# Side-chain replacements in a nanobody against an MPN domain-containing protein

The target is an MPN domain-containing protein: MELKLLKVTEPSFRSKIDGPSSVMQMMEEEAKADRECFWVLHLNTAHKVIEKELVSMGIMDQSLIHPREVFRKAVMLGTSAIITVHNHPSGALEPSKEDWKTWTRLREAGSILGINVIDNIIITPEGHYWSEKYLIL

The starting nanobody, numbered sequentially along the chain: QVQLQESGGGLVQPGGSLRLSCAASGDVSTIKYVGWYRQSPGKQRELVATILKEGYTQHVYSVKGRFTISRENAKNAWYLQMNSLKPEDTGVYYCHAFFEDLDESWGQGTQVTVSS

Co-folded model of the target and the binder:
């Protein structure tokens, strides 16, 4: 966990998100990671990124991407909505069964907490992406 | 258990069109999404397009603007309209259904060959 990124008193990101292609563009370097990583983009009400949180690196650990951990930080940051992003180093776009389980749990928790998961996105080294909702914001 | 049957493959010239069909038998009420995948010779199976239960569609970059996934609820059928076909679209095309209980079903595949 990169504590200094989570504890900065001012947001480190100001980029507005208008859809999955802008997420892919913002995360081109992250898409090239040599192992699976899971990020949460924390958004304000104007859909600007106020924090890019690295939640898990390497083998996807369900205890690290558990709703309790994700939404604890979302509440601490004053997050209005989140987008989850993870990479597939292999270049495969399709979500796994574990991806769907994770996304479902986070969306259900977010609905209860009023911090919506507005999209879940897979990114690849080639700059391709797969979006669960393909929402234009 | 849902069974999927593809049809509509064949041999076509570059620039031509084909429409693939996927007919489902059994209970489709718990399908979360349907996808078309393809497997080119010597490569792994790859996603081409998906359509969610809610009707939203996605197409991979290489086919965006040329292929359109759709569905016909009355027939429990899904389609892939493929226009402006290129030699690199050659492969076996599979229909795939993903269910709310995280189970899945695959068709047997239909061959698409694009050559002059």
């Amino acid at each position: 966990m990169e504590l200094k990124l989570l504890k900065v008193t001012e947001p480190s990101f100001r980029s507005k998100i208008d859809g999955p292609s802008s997420v892919m563009q913002m995360m081109e370097e992250e898409a090239k990671a040599d192992r699976e990583c899971f990020w949460v983009l924390h958004l304000n009400t104007a859909h600007k990124v106020i924090e890019k949180e690295l939640v898990s690196m390497g083998i996807m650990d369900q205890s690290l991407i558990h709703p309790r951990e994700v939404f604890r930080k979302a509440v601490m940051l004053g997050t209005s909505a989140i987008i989850t992003v993870h990479n597939h180093p292999s270049g495969a776009l399709e979500p796994s069964k574990e991806d769907w389980k994770t996304w479902t749990r986070l969306r259900e928790a977010g609905s209860i907490l009023g911090i919506n998961v507005i999209d879940n996105i897979i990114i690849t080294p080639e700059g391709h992406y797969w979006s669960e909702k393909y929402l234009i914001l | 258990q849902v069974q999927l049957q593809e049809s509509g493959g064949g041999l076509v010239q570059p620039g031509g069109s084909l429409r693939l069909s996927c007919a489902a038998s059994g209970d489709v009420s718990t399908i979360k999404y349907v996808g078309w995948y393809r497997q080119s010779p010597g490569k792994q199976r790859e996603l081409v397009a998906t359509i969610l239960k809610e009707g939203y569609t996605q197409h991979v970059y290489s086919v965006k603007g040329r292929f359109t996934i759709s569905r016909e609820n009355a027939k429990n059928a899904w389609y892939l309209q493929m226009n402006s076909l290129k030699p690199e679209d050659t492969g076996v095309y599979y229909c795939h259904a993903f269910f709310e209980d995280l189970d899945e079903s695959w068709g047997q595949g239909t061959q698409v060959t694009v050559s002059s």

All structures here are predicted, and every verdict on binding was computed from them rather than measured.

## Candidate 1

Four binder residues changed: lysine 32 to tryptophan in CDR1, and phenylalanine 98 to methionine, leucine 102 to tyrosine and glutamate 104 to aspartate in CDR3. Lys32 and Phe98 had rested against the target's Trp100. Phe98 also met target Lys97, which Glu104 grazed, and Leu102 lay against target Lys101.

The modelled interface deteriorated sharply. The nanobody could not be placed reliably, and no single replacement could be blamed.

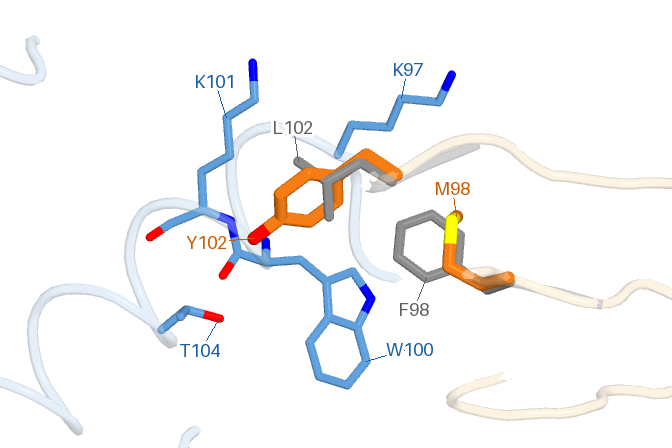
Leucine 102 to tyrosine and phenylalanine 98 to methionine, overlaid on the parent's pose near target Lys97, Trp100 and Lys101, with old side chains gray, new ones orange and target residues blue. Dashes in these pictures mark polar contacts in a single prediction; some don't hold up in repeat predictions, and the text doesn't count them.

## Candidate 2

Binder phenylalanine 98, in contact with Lys97 and Trp100 on a target helix, went to isoleucine.

Predicted binding was weaker, and the pose became uncertain. In this parent, the smaller, branched side chain may have covered those residues less well than the ring.

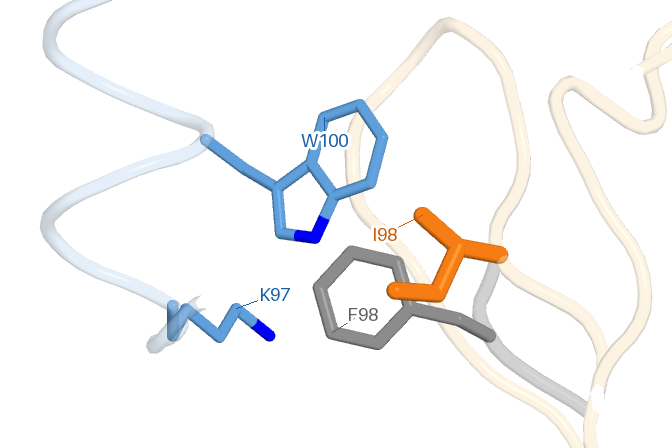
Phenylalanine 98 to isoleucine, beside target Lys97 and Trp100.

## Candidate 3

The replacement was binder lysine 32 to tyrosine, where the lysine had leaned on target Trp100.

It came out behind in the prediction, without a dependable pose. A rigid ring may fit beside that tryptophan less easily than an aliphatic chain.

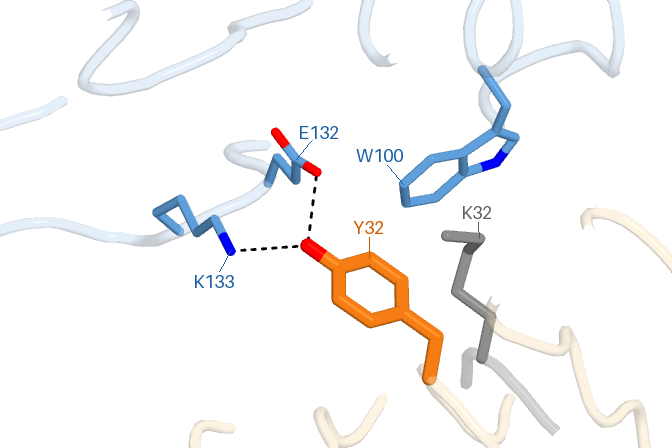
Lysine 32 to tyrosine, with target Trp100, Glu132 and Lys133.

## Candidate 4

This candidate combined lysine 32 to serine, tyrosine 33 to leucine, leucine 52 to phenylalanine and glutamate 104 to isoleucine. The binder's Lys32 and Tyr33 had touched target Trp100, while Leu52 in CDR2 and Glu104 only brushed target Glu132 and Lys97, respectively.

A large predicted loss followed, with no trustworthy placement. Shrinking two neighbours of Trp100 was one possible cause.

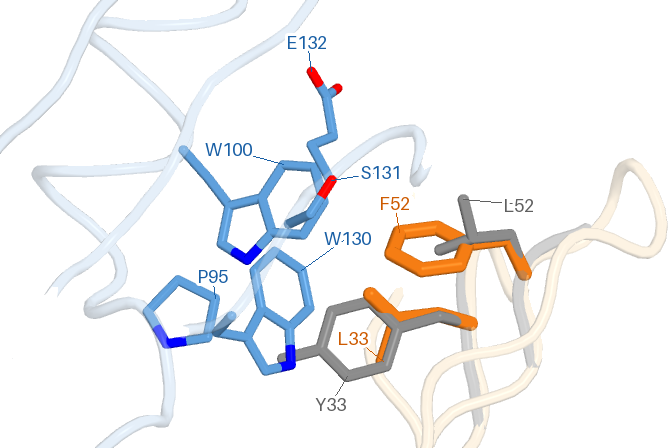
Tyrosine 33 to leucine and leucine 52 to phenylalanine, overlaid on the parent's pose near target Trp100, Trp130 and Glu132.

## Candidate 5

The binder took tyrosine 33 to tryptophan, threonine 50 to leucine, phenylalanine 98 to tyrosine and leucine 102 to histidine. Tyr33 and Phe98 had flanked target Trp100, Thr50 had skimmed target Trp130, and Leu102 had met target Lys101.

The candidate fell far behind in the prediction, its pose unresolved. Larger side chains may have crowded the two target tryptophans.

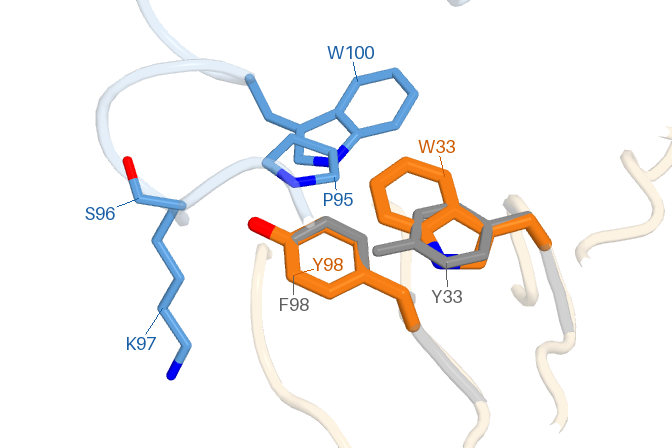
Tyrosine 33 to tryptophan and phenylalanine 98 to tyrosine, overlaid on the parent's pose near target Lys97 and Trp100.

## Candidate 6

Binder lysine 32 went to arginine and leucine 52 to serine. The first had lain against target Trp100, and the second had scarcely reached target Glu132.

The modelled interface improved, making this the new parent. Both positions kept the same partners, so the contacts did not explain the gain.

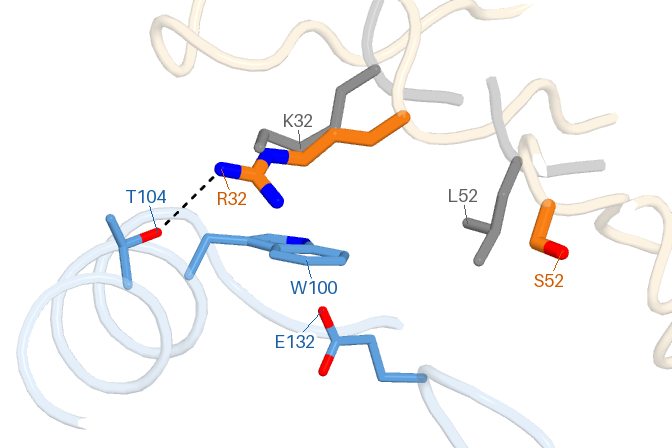
Lysine 32 to arginine and leucine 52 to serine, near target Trp100 and Glu132.

## Candidate 7

In CDR2, glutamate 54, which formed a salt bridge with target Lys133, was changed to glycine.

The result was a predicted loss and an uncertain pose. Glycine cannot pair with a charge and also loosens a loop, and either effect could have mattered.

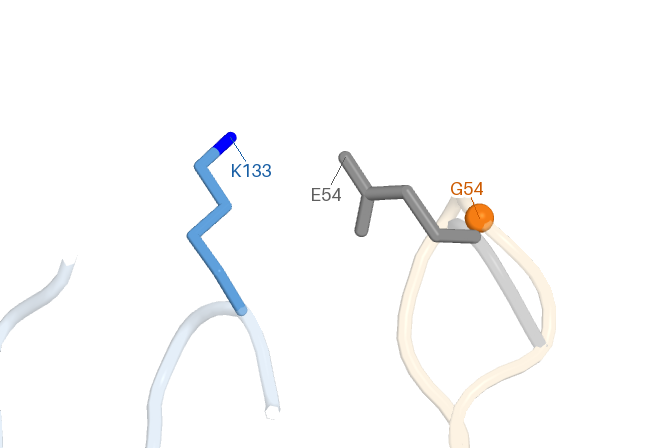
Glutamate 54 to glycine, beside target Lys133.

## Candidate 8

The replacements were arginine 32 to threonine, tyrosine 33 to valine, glutamate 54 to isoleucine and leucine 102 to glutamine. Binder Arg32, Tyr33 and Leu102 had all touched target Trp100. Tyr33 also reached target Trp130 and Leu102 target Lys101, while Glu54 paired with target Lys133.

Predicted binding weakened, and no reliable pose emerged. Removing both the charge pair and some hydrophobic cover probably contributed.

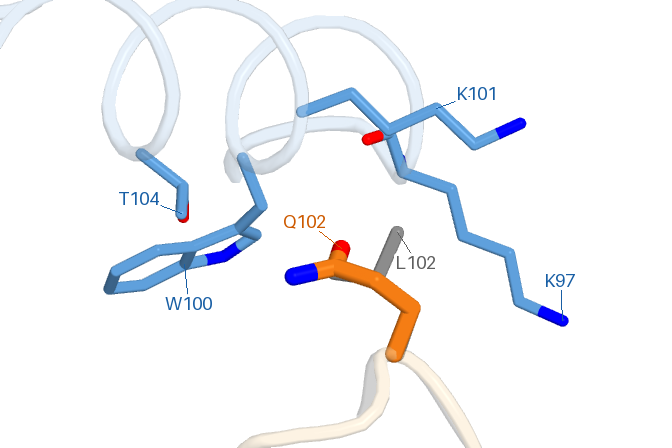
Leucine 102 to glutamine, overlaid on the parent's pose near target Lys97, Trp100 and Lys101.

## Candidate 9

Here the binder received arginine 32 to lysine, tyrosine 56 to serine, phenylalanine 98 to lysine and glutamate 104 to aspartate. Arg32 and Phe98 had contacted target Trp100, Tyr56 in CDR2 had lain along target Lys133 and Tyr134, and Phe98 and, faintly, Glu104 had met target Lys97.

The modelled interface deteriorated badly, leaving the placement in doubt. Two rings were gone, and the new Lys98 may have been repelled by target Lys97.

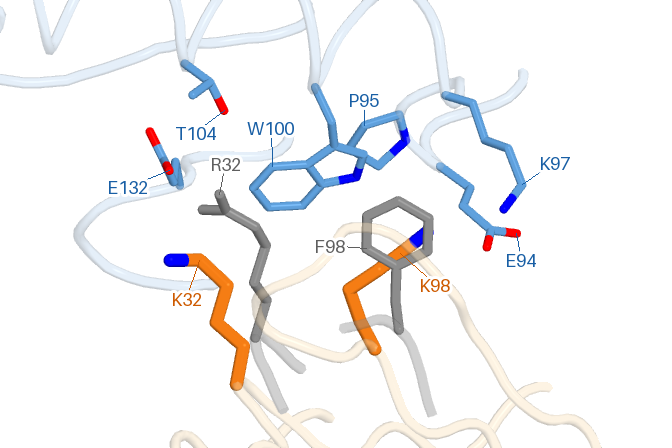
Arginine 32 to lysine and phenylalanine 98 to lysine, near target Lys97 and Trp100.

## Candidate 10

Binder serine 52, which made only glancing contact with target Glu132, went to methionine.

This came out ahead in the prediction and became the parent. Met52 settled against both Trp100 and Trp130 of the target. Its long, flexible, nonpolar chain apparently reached a surface that neither serine nor the original leucine had covered.

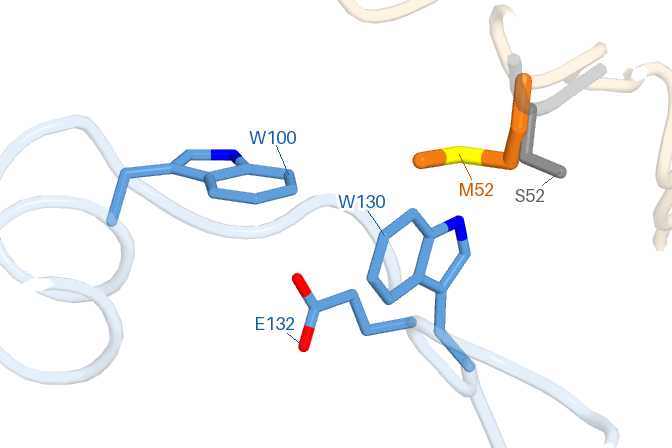
Serine 52 to methionine, with target Trp100, Trp130 and Glu132.

## Candidate 11

Arginine 32 to isoleucine was paired with methionine 52 to leucine. Both old binder residues had touched target Trp100, and Met52 also touched target Trp130.

Predicted binding was much weaker. Ile32 still met Trp100, but Leu52 left both tryptophans and merely grazed target Glu132 and Lys133. Losing the methionine's reach was the likelier cause, although it was not isolated.

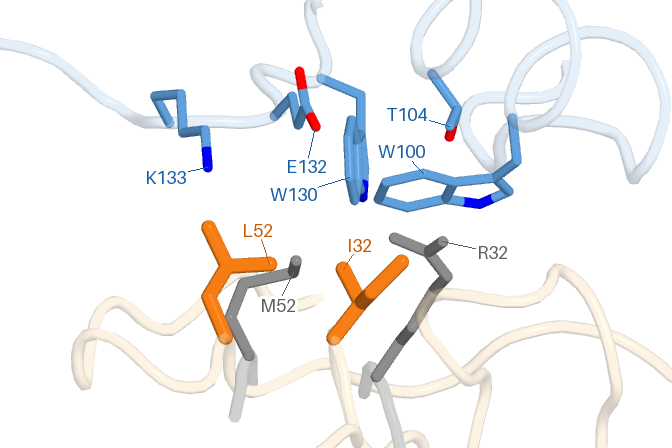
Methionine 52 to leucine and arginine 32 to isoleucine, near target Trp100, Trp130, Glu132 and Lys133.

## Candidate 12

CDR3 received phenylalanine 98 to threonine and leucine 102 to tyrosine. Phe98 had covered target Lys97 and Trp100. Leu102 had rested on target Lys101, with a backbone hydrogen bond to Lys97.

The predicted loss was large. Tyr102 touched all three target residues and binder Asp103 gained a salt bridge to Lys97, but the backbone bond disappeared and Thr98 hardly reached Trp100. The added contacts seemingly could not make up for those losses.

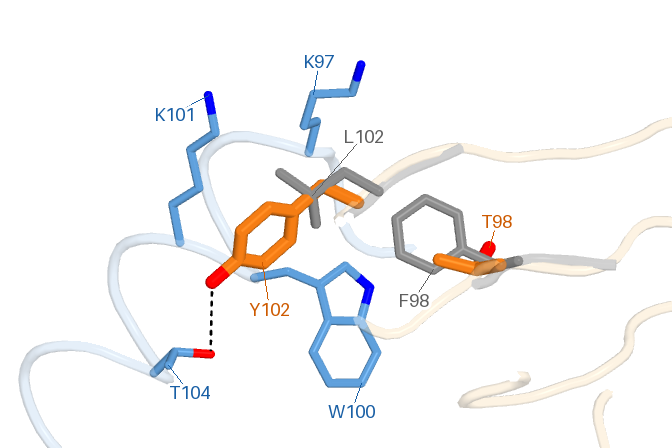
Leucine 102 to tyrosine and phenylalanine 98 to threonine, beside target Lys97, Trp100 and Lys101.

## Candidate 13

The binder changed by arginine 32 to isoleucine, tyrosine 56 to histidine, phenylalanine 98 to isoleucine and glutamate 104 to aspartate. Arg32 and Phe98 had touched target Trp100, and Tyr56 target Lys133 and Tyr134. Phe98 also met target Lys97, with which Glu104 now formed a salt bridge.

The modelled interface improved greatly, and this became the parent. His56 hydrogen-bonded to the backbone of target Ser131 while staying against Tyr134. Both isoleucines contacted Trp100, and Asp104 lost the salt bridge. Elsewhere, binder Tyr33, Leu47 and Leu102 gained contact with target Trp130, Leu93 and Trp100, respectively.

The nanobody may have seated itself more snugly, but no one replacement could take the credit. Isoleucine 98 alone had been a predicted loss in an earlier parent, so its effect probably depended on its neighbours.

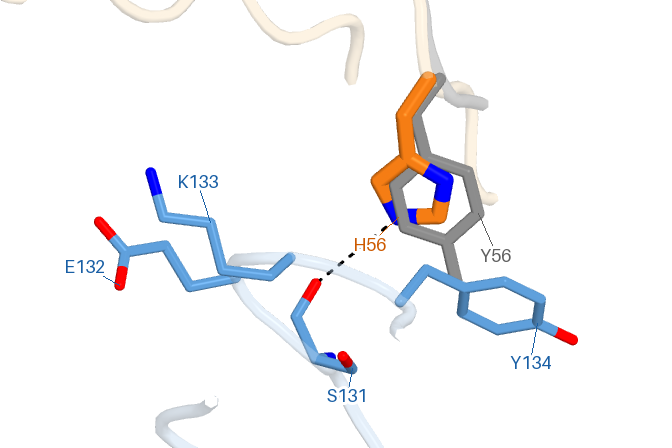
Tyrosine 56 to histidine, with target Ser131, Glu132, Lys133 and Tyr134.

## Candidate 14

In CDR2, glutamate 54 went to proline and histidine 56 to arginine. Glu54 by now only brushed target Glu132 and Lys133, whereas His56 held the target's Ser131 backbone and touched Tyr134.

The candidate came out far behind in the prediction and could not be positioned with confidence. Proline may have distorted the loop, or arginine may have failed to reproduce the histidine's hydrogen bond.

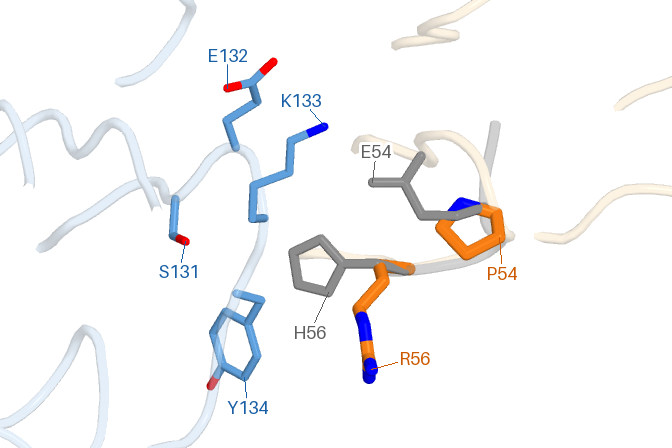
Glutamate 54 to proline and histidine 56 to arginine, overlaid on the parent's pose near target Ser131, Lys133 and Tyr134.

## Candidate 15

Binder isoleucine 98, lying against target Trp100, was replaced by leucine.

Predicted binding was weaker, although Leu98 still touched Trp100. The contacts offered no explanation, but the two isomers branch differently and may have fitted differently.

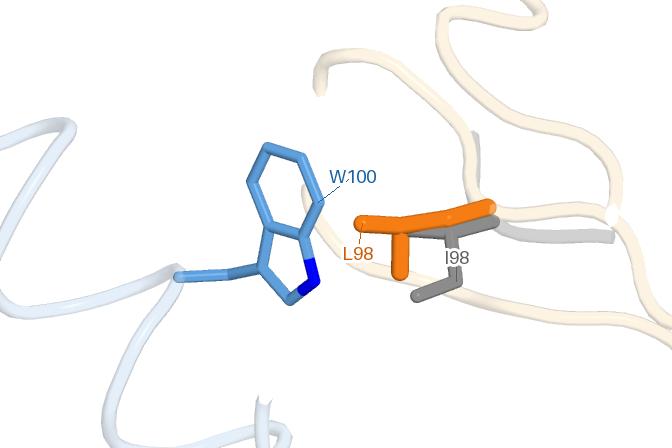
Isoleucine 98 to leucine, beside target Trp100.

## What the target wants from a binder

Candidate 13 was the best overall, with a confidently modelled interface and much stronger predicted binding than the start: QVQLQESGGGLVQPGGSLRLSCAASGDVSTIIYVGWYRQSPGKQRELVATIMKEGHTQHVYSVKGRFTISRENAKNAWYLQMNSLKPEDTGVYYCHAIFEDLDDSWGQGTQVTVSS

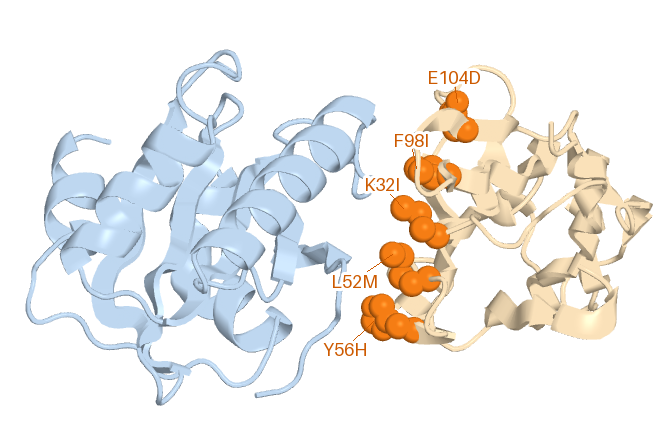
The final complex, with the target pale blue, the binder pale orange and side chains that differ from the start as orange spheres.

The predictions favor hydrophobic cover for the target's Trp100, supplied by binder Ile32, Tyr33, Met52, Ile98 and Leu102. Tyr33 and Met52 also reach target Trp130, to which Thr50 hydrogen-bonds. The clearest single lesson is the long, flexible, nonpolar side chain at position 52.

At the edge of this patch, the best model has hydrogen bonds from binder His56 and Gln58 to the target's Ser131 backbone. In the framework, Leu47 rests on target Leu93 and Glu94, and Tyr61 on target His128.

The predictions argue against an aromatic ring at binder position 32, glycine at 54 and leucine in place of Ile98. Polar or charged residues at 98 and replacements of Tyr33 or Leu102 also fared poorly, though only in combinations. Salt bridges to target Lys97 appear dispensable, and each replacement is best judged alongside its neighbours.